# An antibody Fv against an actinomycete N-acetyltransferase

The target is an N-acetyltransferase from Actinomycetes, possibly one domain of it: MAVEVSDVPEAKRYEARVDGASGVAGLAQYIRTAELVAFVHTEVSPDYEGRGVGSALVRTALDEARAAGLGVLPTCPFFAGWIARHPEYRDLVYRSRSKVSD

The starting heavy chain (HC) and light chain (LC), each numbered sequentially, are: VH: EVQLQQSGPGLVKPSQTLSLTCAISGDLRSVLNADWNWIRQSPSRGLEWLGRTFLPIIKFNDYAVSVKSRITINPDTSKNQFSLQLNSVTPEDTAVYYCARQRFIGLEDDDDDDFGVWGQGTMVTVSS VL: QAVVTQPASVSGSPGQSITISCTGTSSNIEDGYLISWYQQHPGKAPKLIIYEDSKRPSGISYRFSGSKSGNTASLTISGLQAEDEANYYCSSNAYPFSFGGGTKVTVL

In silico complex, binder last:
């Protein structure tokens, strides 16, 4: 089954939908600022576990953060675990620009 | 190395507010890539996560459903501390309370960890 | 809500290897979920000994190893020593964060 992921800014989340299903199969809730996006909760419907819904959510959300030039705070353990296993995304992790007090 | 030091009273009367403080010291360079947690432990419930807070970059507190109506966790970045307030306590809130740091996966220079740094624990007894 | 379960106790003699299981109640270990293990001696705070399924923090003996297969994670303690007598807890990084009920390890 194909998994489609879209950003829903009015709900502050990414949503995943699966072909032939009428509802949301998973979501990734975020808080977005000018410099960063924090992914705070990820949910996958029990009916869709093991079908790659979580992976599709994370890949799409991280790829879009990169394209937007945003740093990522993976405060959701699902995003943190996925980044641990896919080190090509580690450069997205947000670092404060204010490192030195003047 | 980050260290966590807890303070607060160990005896609280029923219906009052439990208040604890966790002081953060040591190497503070990675504070922004972590969340700051309260976890309690009792013989009947084992280890129980209560909630977390972040530093001021994002304003996000996150509480366990079982205590959400009674709990407040406040960061205080000027003092490198964060606090727990649990209102309307009962004897069932008797436990050892821990603060703990959970780090995000990220920086090459840092070890990543889950709850890798814990405070020493505070035994809180709720009794008349 | 995702829950992980552990045996109540495991025992072994000095020098033996023992294994503690941690089983999820659903497929919540898949798709990026990670397991951590904690050691707790009486009167002390829990101490992280394994994270990200199999990684050891600095200062943790190589006698401790973690693995995961399907929906079960395992902590293995090789070369069992008296100081390993403690309670051991697993946790999944599923939200909300939760811990297993703990396993008492006894060294005979």

Every structure and binding effect here is a computed prediction, with no experimental measurement behind it.

## The heavy chain and the LC third loop

We begin with HC N33F, R52S and F60M. N33 grazes target L73 and Y94, R52 hydrogen-bonds to the target's T75 backbone, and F60 rests on target I31 and V40. The candidate is a far poorer predicted binder than the starting design, our reference. It cannot be placed reliably, perhaps because a hydrogen bond and an aromatic contact disappear together.

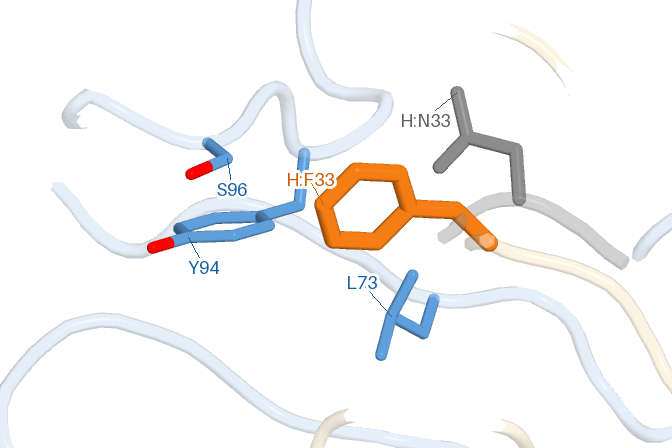
HC N33F overlaid on the earlier pose near target L73, Y94 and S96, with the old side chain gray, the new one orange and the target blue. Here and below, any dashes link polar atoms that lie close in one sampled model; the text goes by what most predictions agree on, which may be fewer bonds.

Next come LC N93S and Y95W, where the old residues lie against target P77 and H41, respectively. The pair is predicted to be harmless. Both new side chains keep those partners, suggesting some freedom in size, and the reference stays.

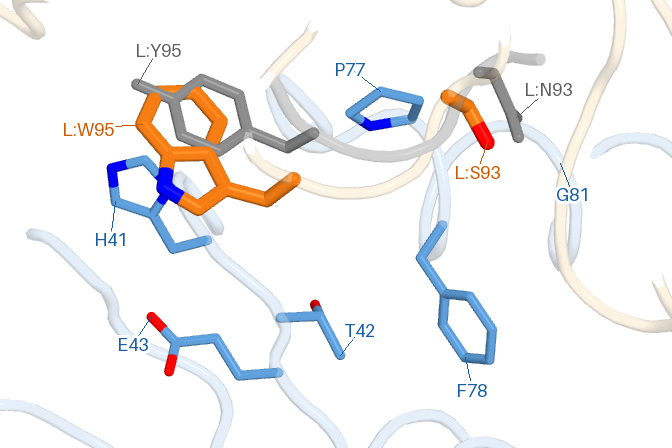
LC Y95W and N93S with target H41, T42, E43, P77, F78 and G81.

HC L32I alters a residue touching target S96, while HC D109P alters one with no steady contact. This candidate is a better predicted binder and becomes the reference. I32 reaches target Y94 as well as S96, and HC G106 and L107 gain backbone hydrogen bonds to target R90 and R95. Proline may steady that third loop, but we cannot divide the credit.

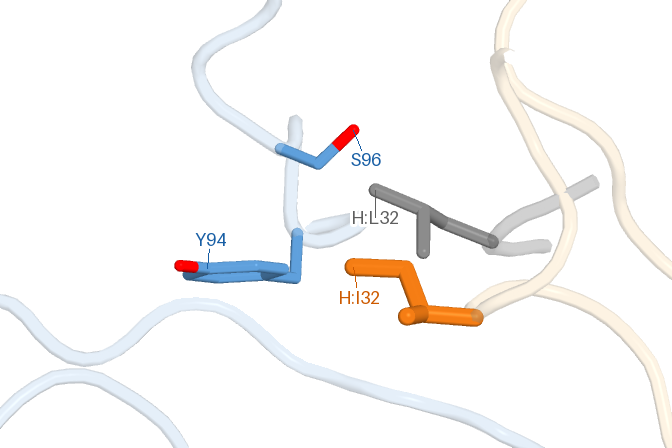
HC L32I with target Y94 and S96.

## The LC first loop and the HC third loop

Consider LC G32D with Y33I. The backbone of G32 hydrogen-bonds to target R85, and Y33 has no lasting partner in this reference. Predicted binding is about unchanged. D32 meets target F78 and forms a salt bridge with R85, which I33 brushes. Meanwhile HC R52 loses a bond to target V40, possibly offsetting the gain.

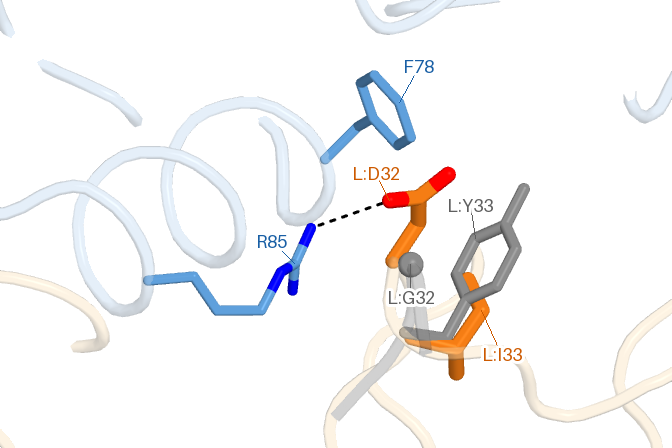
LC G32D and Y33I with target F78 and R85.

Now we combine HC R52G, HC L107P and LC Y33D. R52 bonds to the backbone of target V40 and T75, L107 both touches and hydrogen-bonds to target R95, and Y33 holds nothing steadily. We expect a much weaker binder, and no dependable pose emerges. Glycine cannot replace arginine's reach and proline has no backbone NH to donate, so either could be responsible.

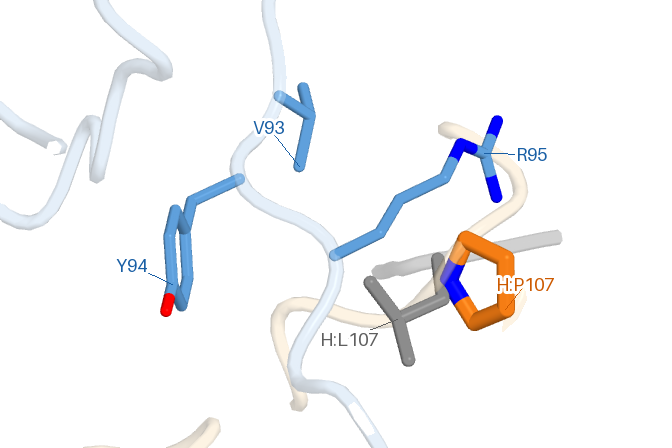
HC L107P overlaid on the earlier pose near target V93, Y94 and R95.

HC I105D and G106E put acids at neighboring positions. I105 nestles among target P74, A80, I83, A84 and V93, and the G106 backbone bonds to target R90. The replacements are predicted to be severely harmful, leaving the binding mode uncertain. Despite the nearby arginine, burying charge in this nonpolar patch is probably costly.

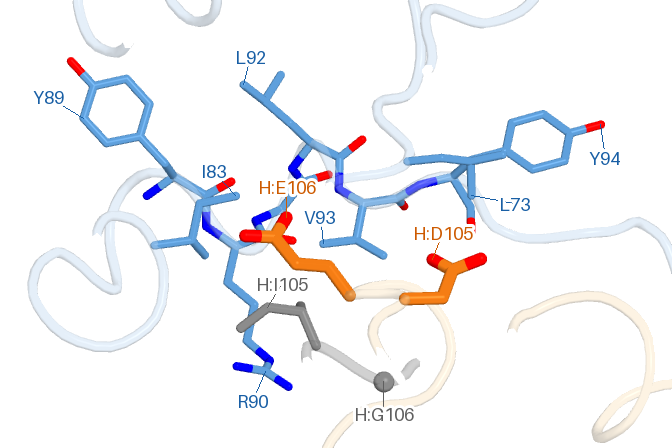
HC G106E and I105D overlaid on the earlier pose near target L73, I83 and Y89 through Y94.

HC I105Q offers the same patch a neutral polar group, alongside LC S26D at a position with no regular contact. The result is a poorer predicted binder. The pose shifts, Q105 only skims target A80, and D26 skims target E49. The loop's backbone bonds to target R90 and R95 also go, suggesting that isoleucine helps seat it.

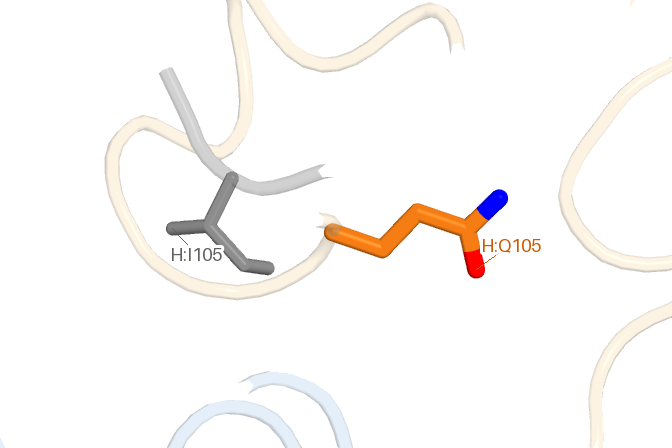
HC I105Q, with the old binder overlaid on the new pose and no target residue close enough to draw.

What about HC D35H, R52Q and I105L? D35 lightly touches target T75, R52 holds the target backbone at V40 and T75, and I105 fills its nonpolar patch. This candidate is expected to be a weaker binder. In a shifted pose H35 leans on T75, but Q52 finds no steady partner and L105 keeps only target P74 and I83. Both losses plausibly contribute.

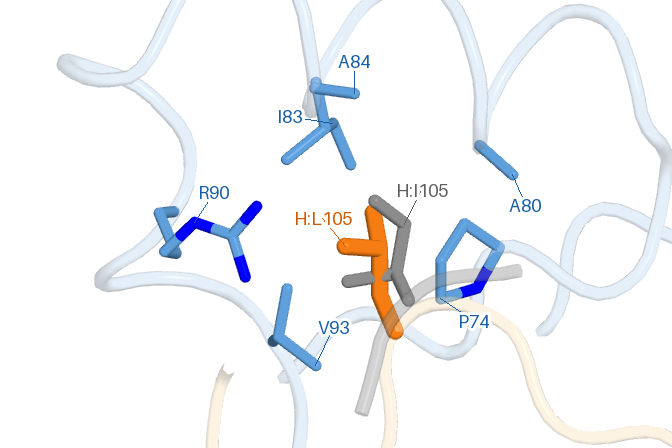
HC I105L with target P74, A80, I83, A84, R90 and V93.

## The first loops of both chains and their neighbors

We turn to HC N33Y and Q102F. N33 has only glancing contact with target L73 and Y94, and Q102 has no stable contact. The pair is predicted to be helpful, giving us a new reference. Y33 lies against target L73 and V93 and hydrogen-bonds to the Y94 backbone, a combination that suits a hydroxyl-bearing ring. As the pose adjusts, HC I58 reaches target L73 and LC E30 bonds to target S55. F102 makes no steady target contact, though it could help indirectly.

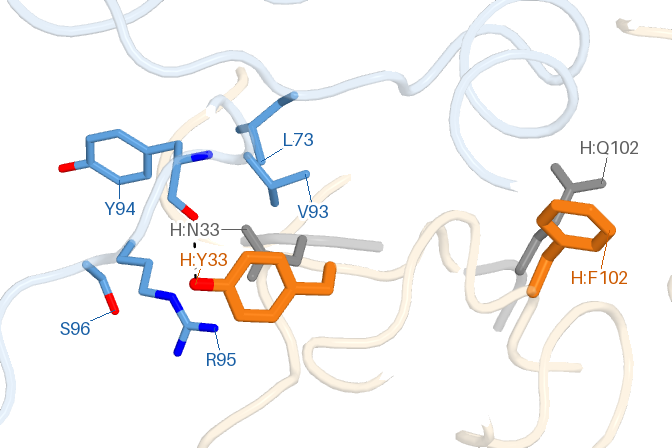
HC N33Y and Q102F with target L73, V93, Y94, R95 and S96.

HC I57F is paired with LC E30Q. I57 grazes target L36 and Y94, while E30 hydrogen-bonds to target G52 and S55. The candidate is expected to bind about as well as the reference. F57 just reaches L36 and Q30 lets go of the target. A new salt bridge from HC E108 to target R95 may compensate.

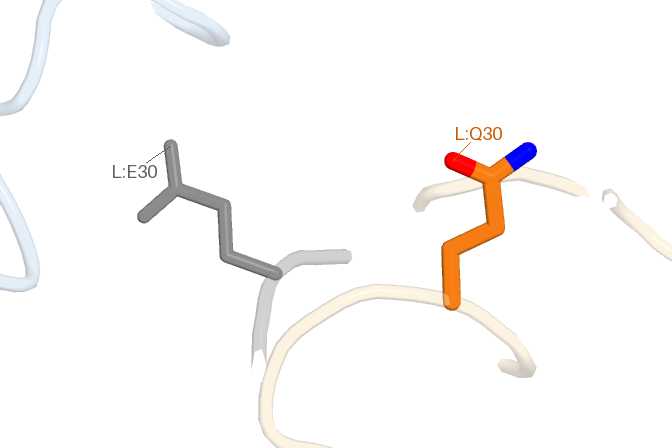
LC E30Q, with the old binder overlaid on the new pose and no target residue near enough to show.

HC Y33N restores the original asparagine, and LC E30G removes the glutamate side chain. These alter the contacts with target L73, V93 and Y94, and with target G52 and S55, respectively. Together they are predicted to be harmful. The pose moves, N33 only brushes L73 and Y94, and G30 has no steady partner. Since E30 was just replaced without net cost, losing the tyrosine is the likelier cause.

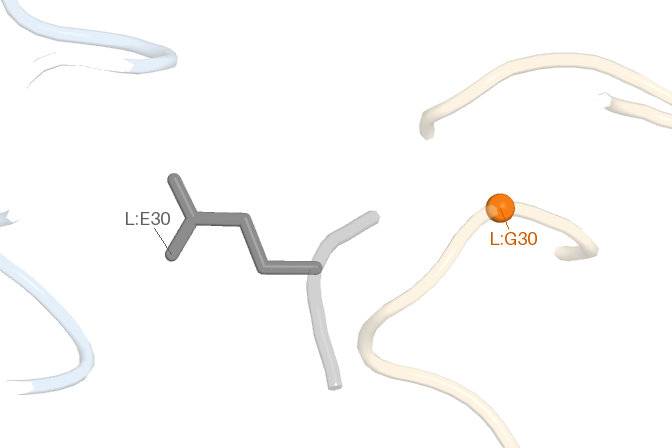
LC E30G, with the old binder overlaid on the new pose and no target residue within drawing range.

Leucine goes into both sites in HC I57L and LC E30L, replacing light contact with target L36 and Y94 and hydrogen bonds to target G52 and S55. The changes are predicted to be harmless, and the reference stands. L57 settles against L36 and Y94, while L30 disengages. Apparently the glutamate's bonds are expendable, at least with these accompanying changes.

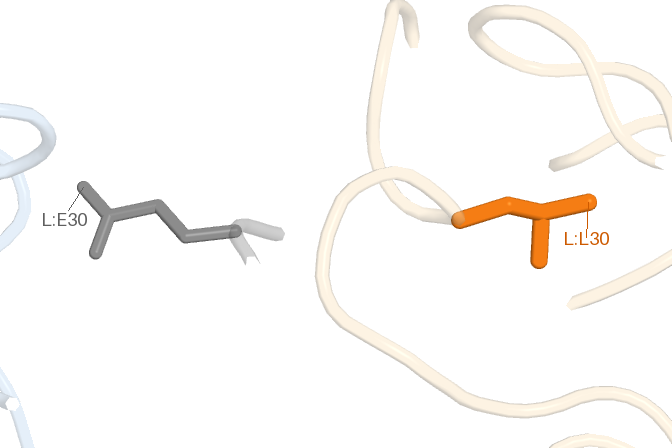
LC E30L, with the old binder overlaid on the new pose and no target residue close enough to appear.

Now take HC Y33L and R52Y. The old tyrosine touches target L73 and V93 and bonds to the Y94 backbone, and the old arginine bonds to target V40 and T75. This is a much poorer predicted binder. L33 keeps only L73, and Y52 scarcely reaches V40 and T75. Nonpolar bulk seems a poor substitute for those hydrogen bonds.

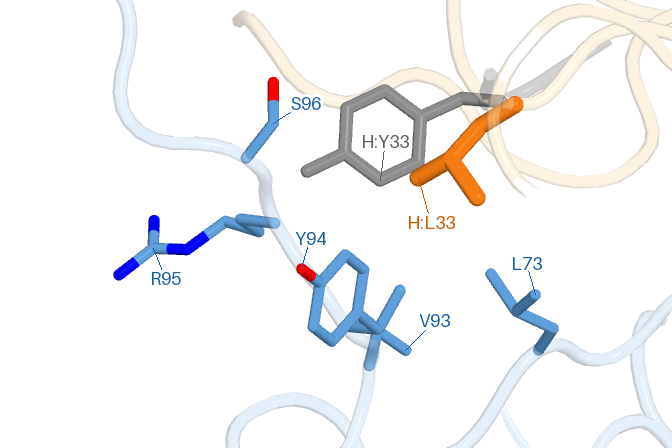
HC Y33L with target L73, V93, Y94, R95 and S96.

LC I29V changes a residue without steady contact, and LC Y95K changes one resting on target H41. The predicted effect is neutral. V29 stays unengaged and K95 still lies against H41, presumably through its hydrocarbon stem, so a ring appears optional here.

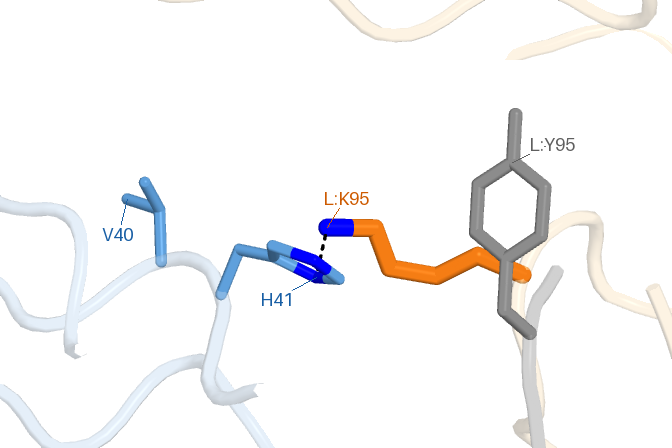
LC Y95K, with the old binder overlaid on the new pose, near target V40 and H41.

The next candidate carries HC Y33V, HC K59V and LC G32S. Y33 engages target L73, V93 and Y94, K59 grazes target I31, and G32 skims target P77, F78, G81 and W82. It is expected to be a weaker binder. V33 makes only faint contact with L73 and Y94, V59 still grazes I31, and S32 brushes target R85. Valine probably lacks the reach needed at HC 33, and it has no hydroxyl.

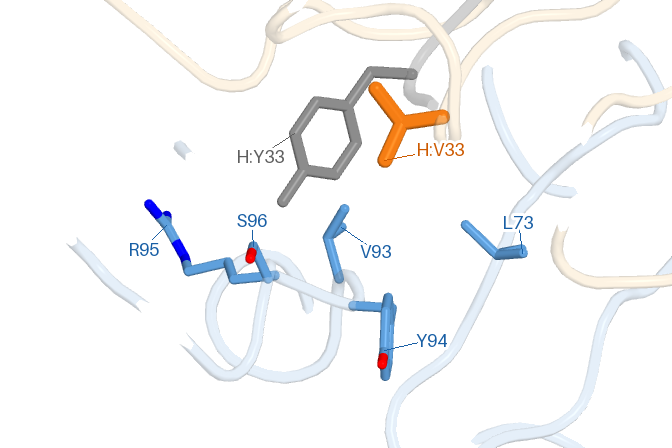
HC Y33V with target L73, V93, Y94, R95 and S96.

## The third loops and the surface around target F78

HC I105L returns, with LC E30D and Y33Q. I105 now sits against target P74, R90 and V93, E30 bonds to target G52 and S55, and the LC Y33 backbone bonds to target R85. The set is predicted to be harmful. L105 keeps those same partners, but D30 disengages and Q33 merely brushes target F78. LC D53 also loses a salt bridge to R85. The light chain may account for the cost, though leucine is not cleared.

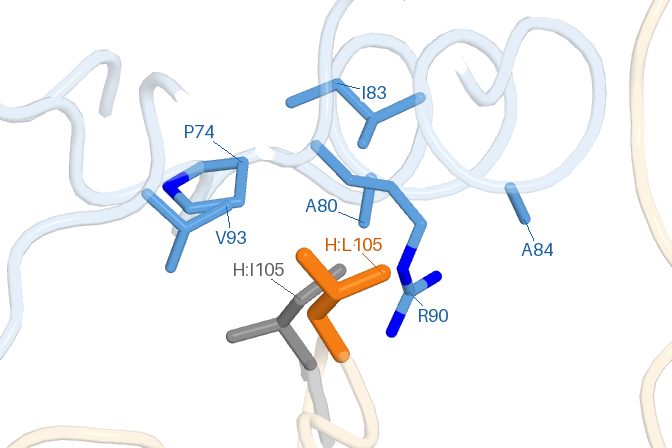
HC I105L with target P74, A80, I83, A84, R90 and V93.

HC V31N, HC D113L and LC P96R all replace residues with no steady target contact. The candidate is expected to be a stronger binder, and it becomes the reference. N31 and L113 remain unengaged, and R96 only grazes target H41. Nearby, LC A94 gains a backbone-to-backbone hydrogen bond with target F78 and LC Y95 meets target T42, while LC N93 loosens from target P77. Removing proline may let this loop settle differently, but no replacement is tested alone.

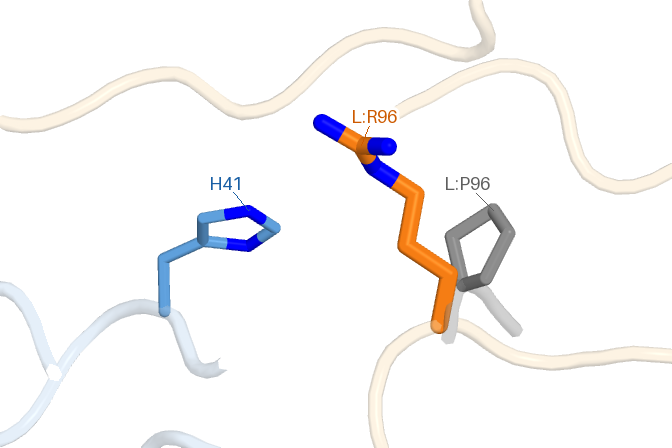
LC P96R with target H41.

Then we have LC G32D, N93L and A94S. G32 and N93 both skim target P77 and F78, G32 also skims G81 and W82, and A94 makes the backbone bond to F78. The trio is predicted to be harmless and is not carried forward. D32 engages target R85, L93 rests on P77, and S94 preserves the bond, which needs no particular side chain. Contacts lost by LC E30 and HC I32 may cancel the gains.

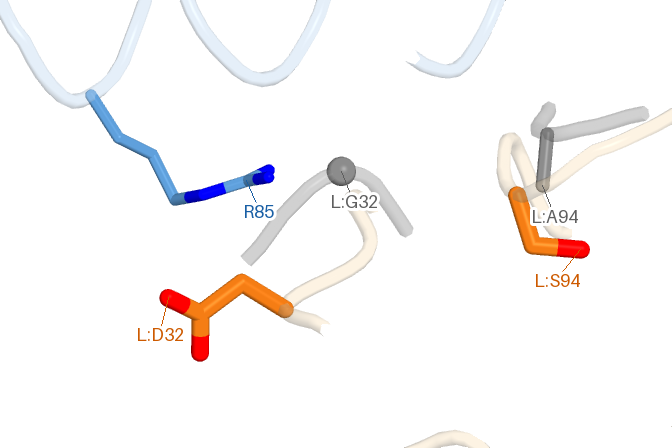
LC G32D and A94S, with the old binder overlaid on the new pose, near target R85.

## What this target wants

The best design carries HC V31N, L32I, N33Y, Q102F, D109P and D113L, plus LC P96R. It is a far better predicted binder than the start, with a confidently modelled interface.

Its sequence is: VH: EVQLQQSGPGLVKPSQTLSLTCAISGDLRSNIYADWNWIRQSPSRGLEWLGRTFLPIIKFNDYAVSVKSRITINPDTSKNQFSLQLNSVTPEDTAVYYCARFRFIGLEPDDDLDFGVWGQGTMVTVSS VL: QAVVTQPASVSGSPGQSITISCTGTSSNIEDGYLISWYQQHPGKAPKLIIYEDSKRPSGISYRFSGSKSGNTASLTISGLQAEDEANYYCSSNAYRFSFGGGTKVTVL

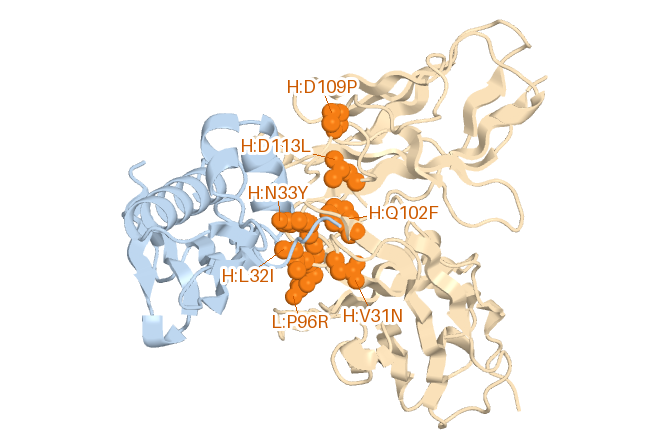
The final complex, with the target pale blue, the binder pale orange and side chains that differ from the start as orange spheres.

The predictions favor tyrosine at HC 33, covering target L73 and bonding to the Y94 backbone, and arginine at HC 52, reaching the target backbone at V40 and T75. They favor isoleucine at HC 105 against target P74 and V93, with HC G106 and L107 meeting target R90 and R95. Nonpolar HC I32, F54, I58, F60 and F104 complete this surface.

On the light chain, the model places the A94 backbone against target F78, D31 against target W82, R85 and H86, and D53 in a salt bridge with R85. LC 30, 93 and 95 each tolerate some replacements, and extra contacts to R85 from LC 32 bring no net predicted gain.

The predictions argue against acids at HC 105 and 106, glutamine at HC 105, smaller side chains in place of HC Y33, and giving up HC R52. Because these replacements always come with others, the warnings rest on patterns across candidates rather than isolated tests.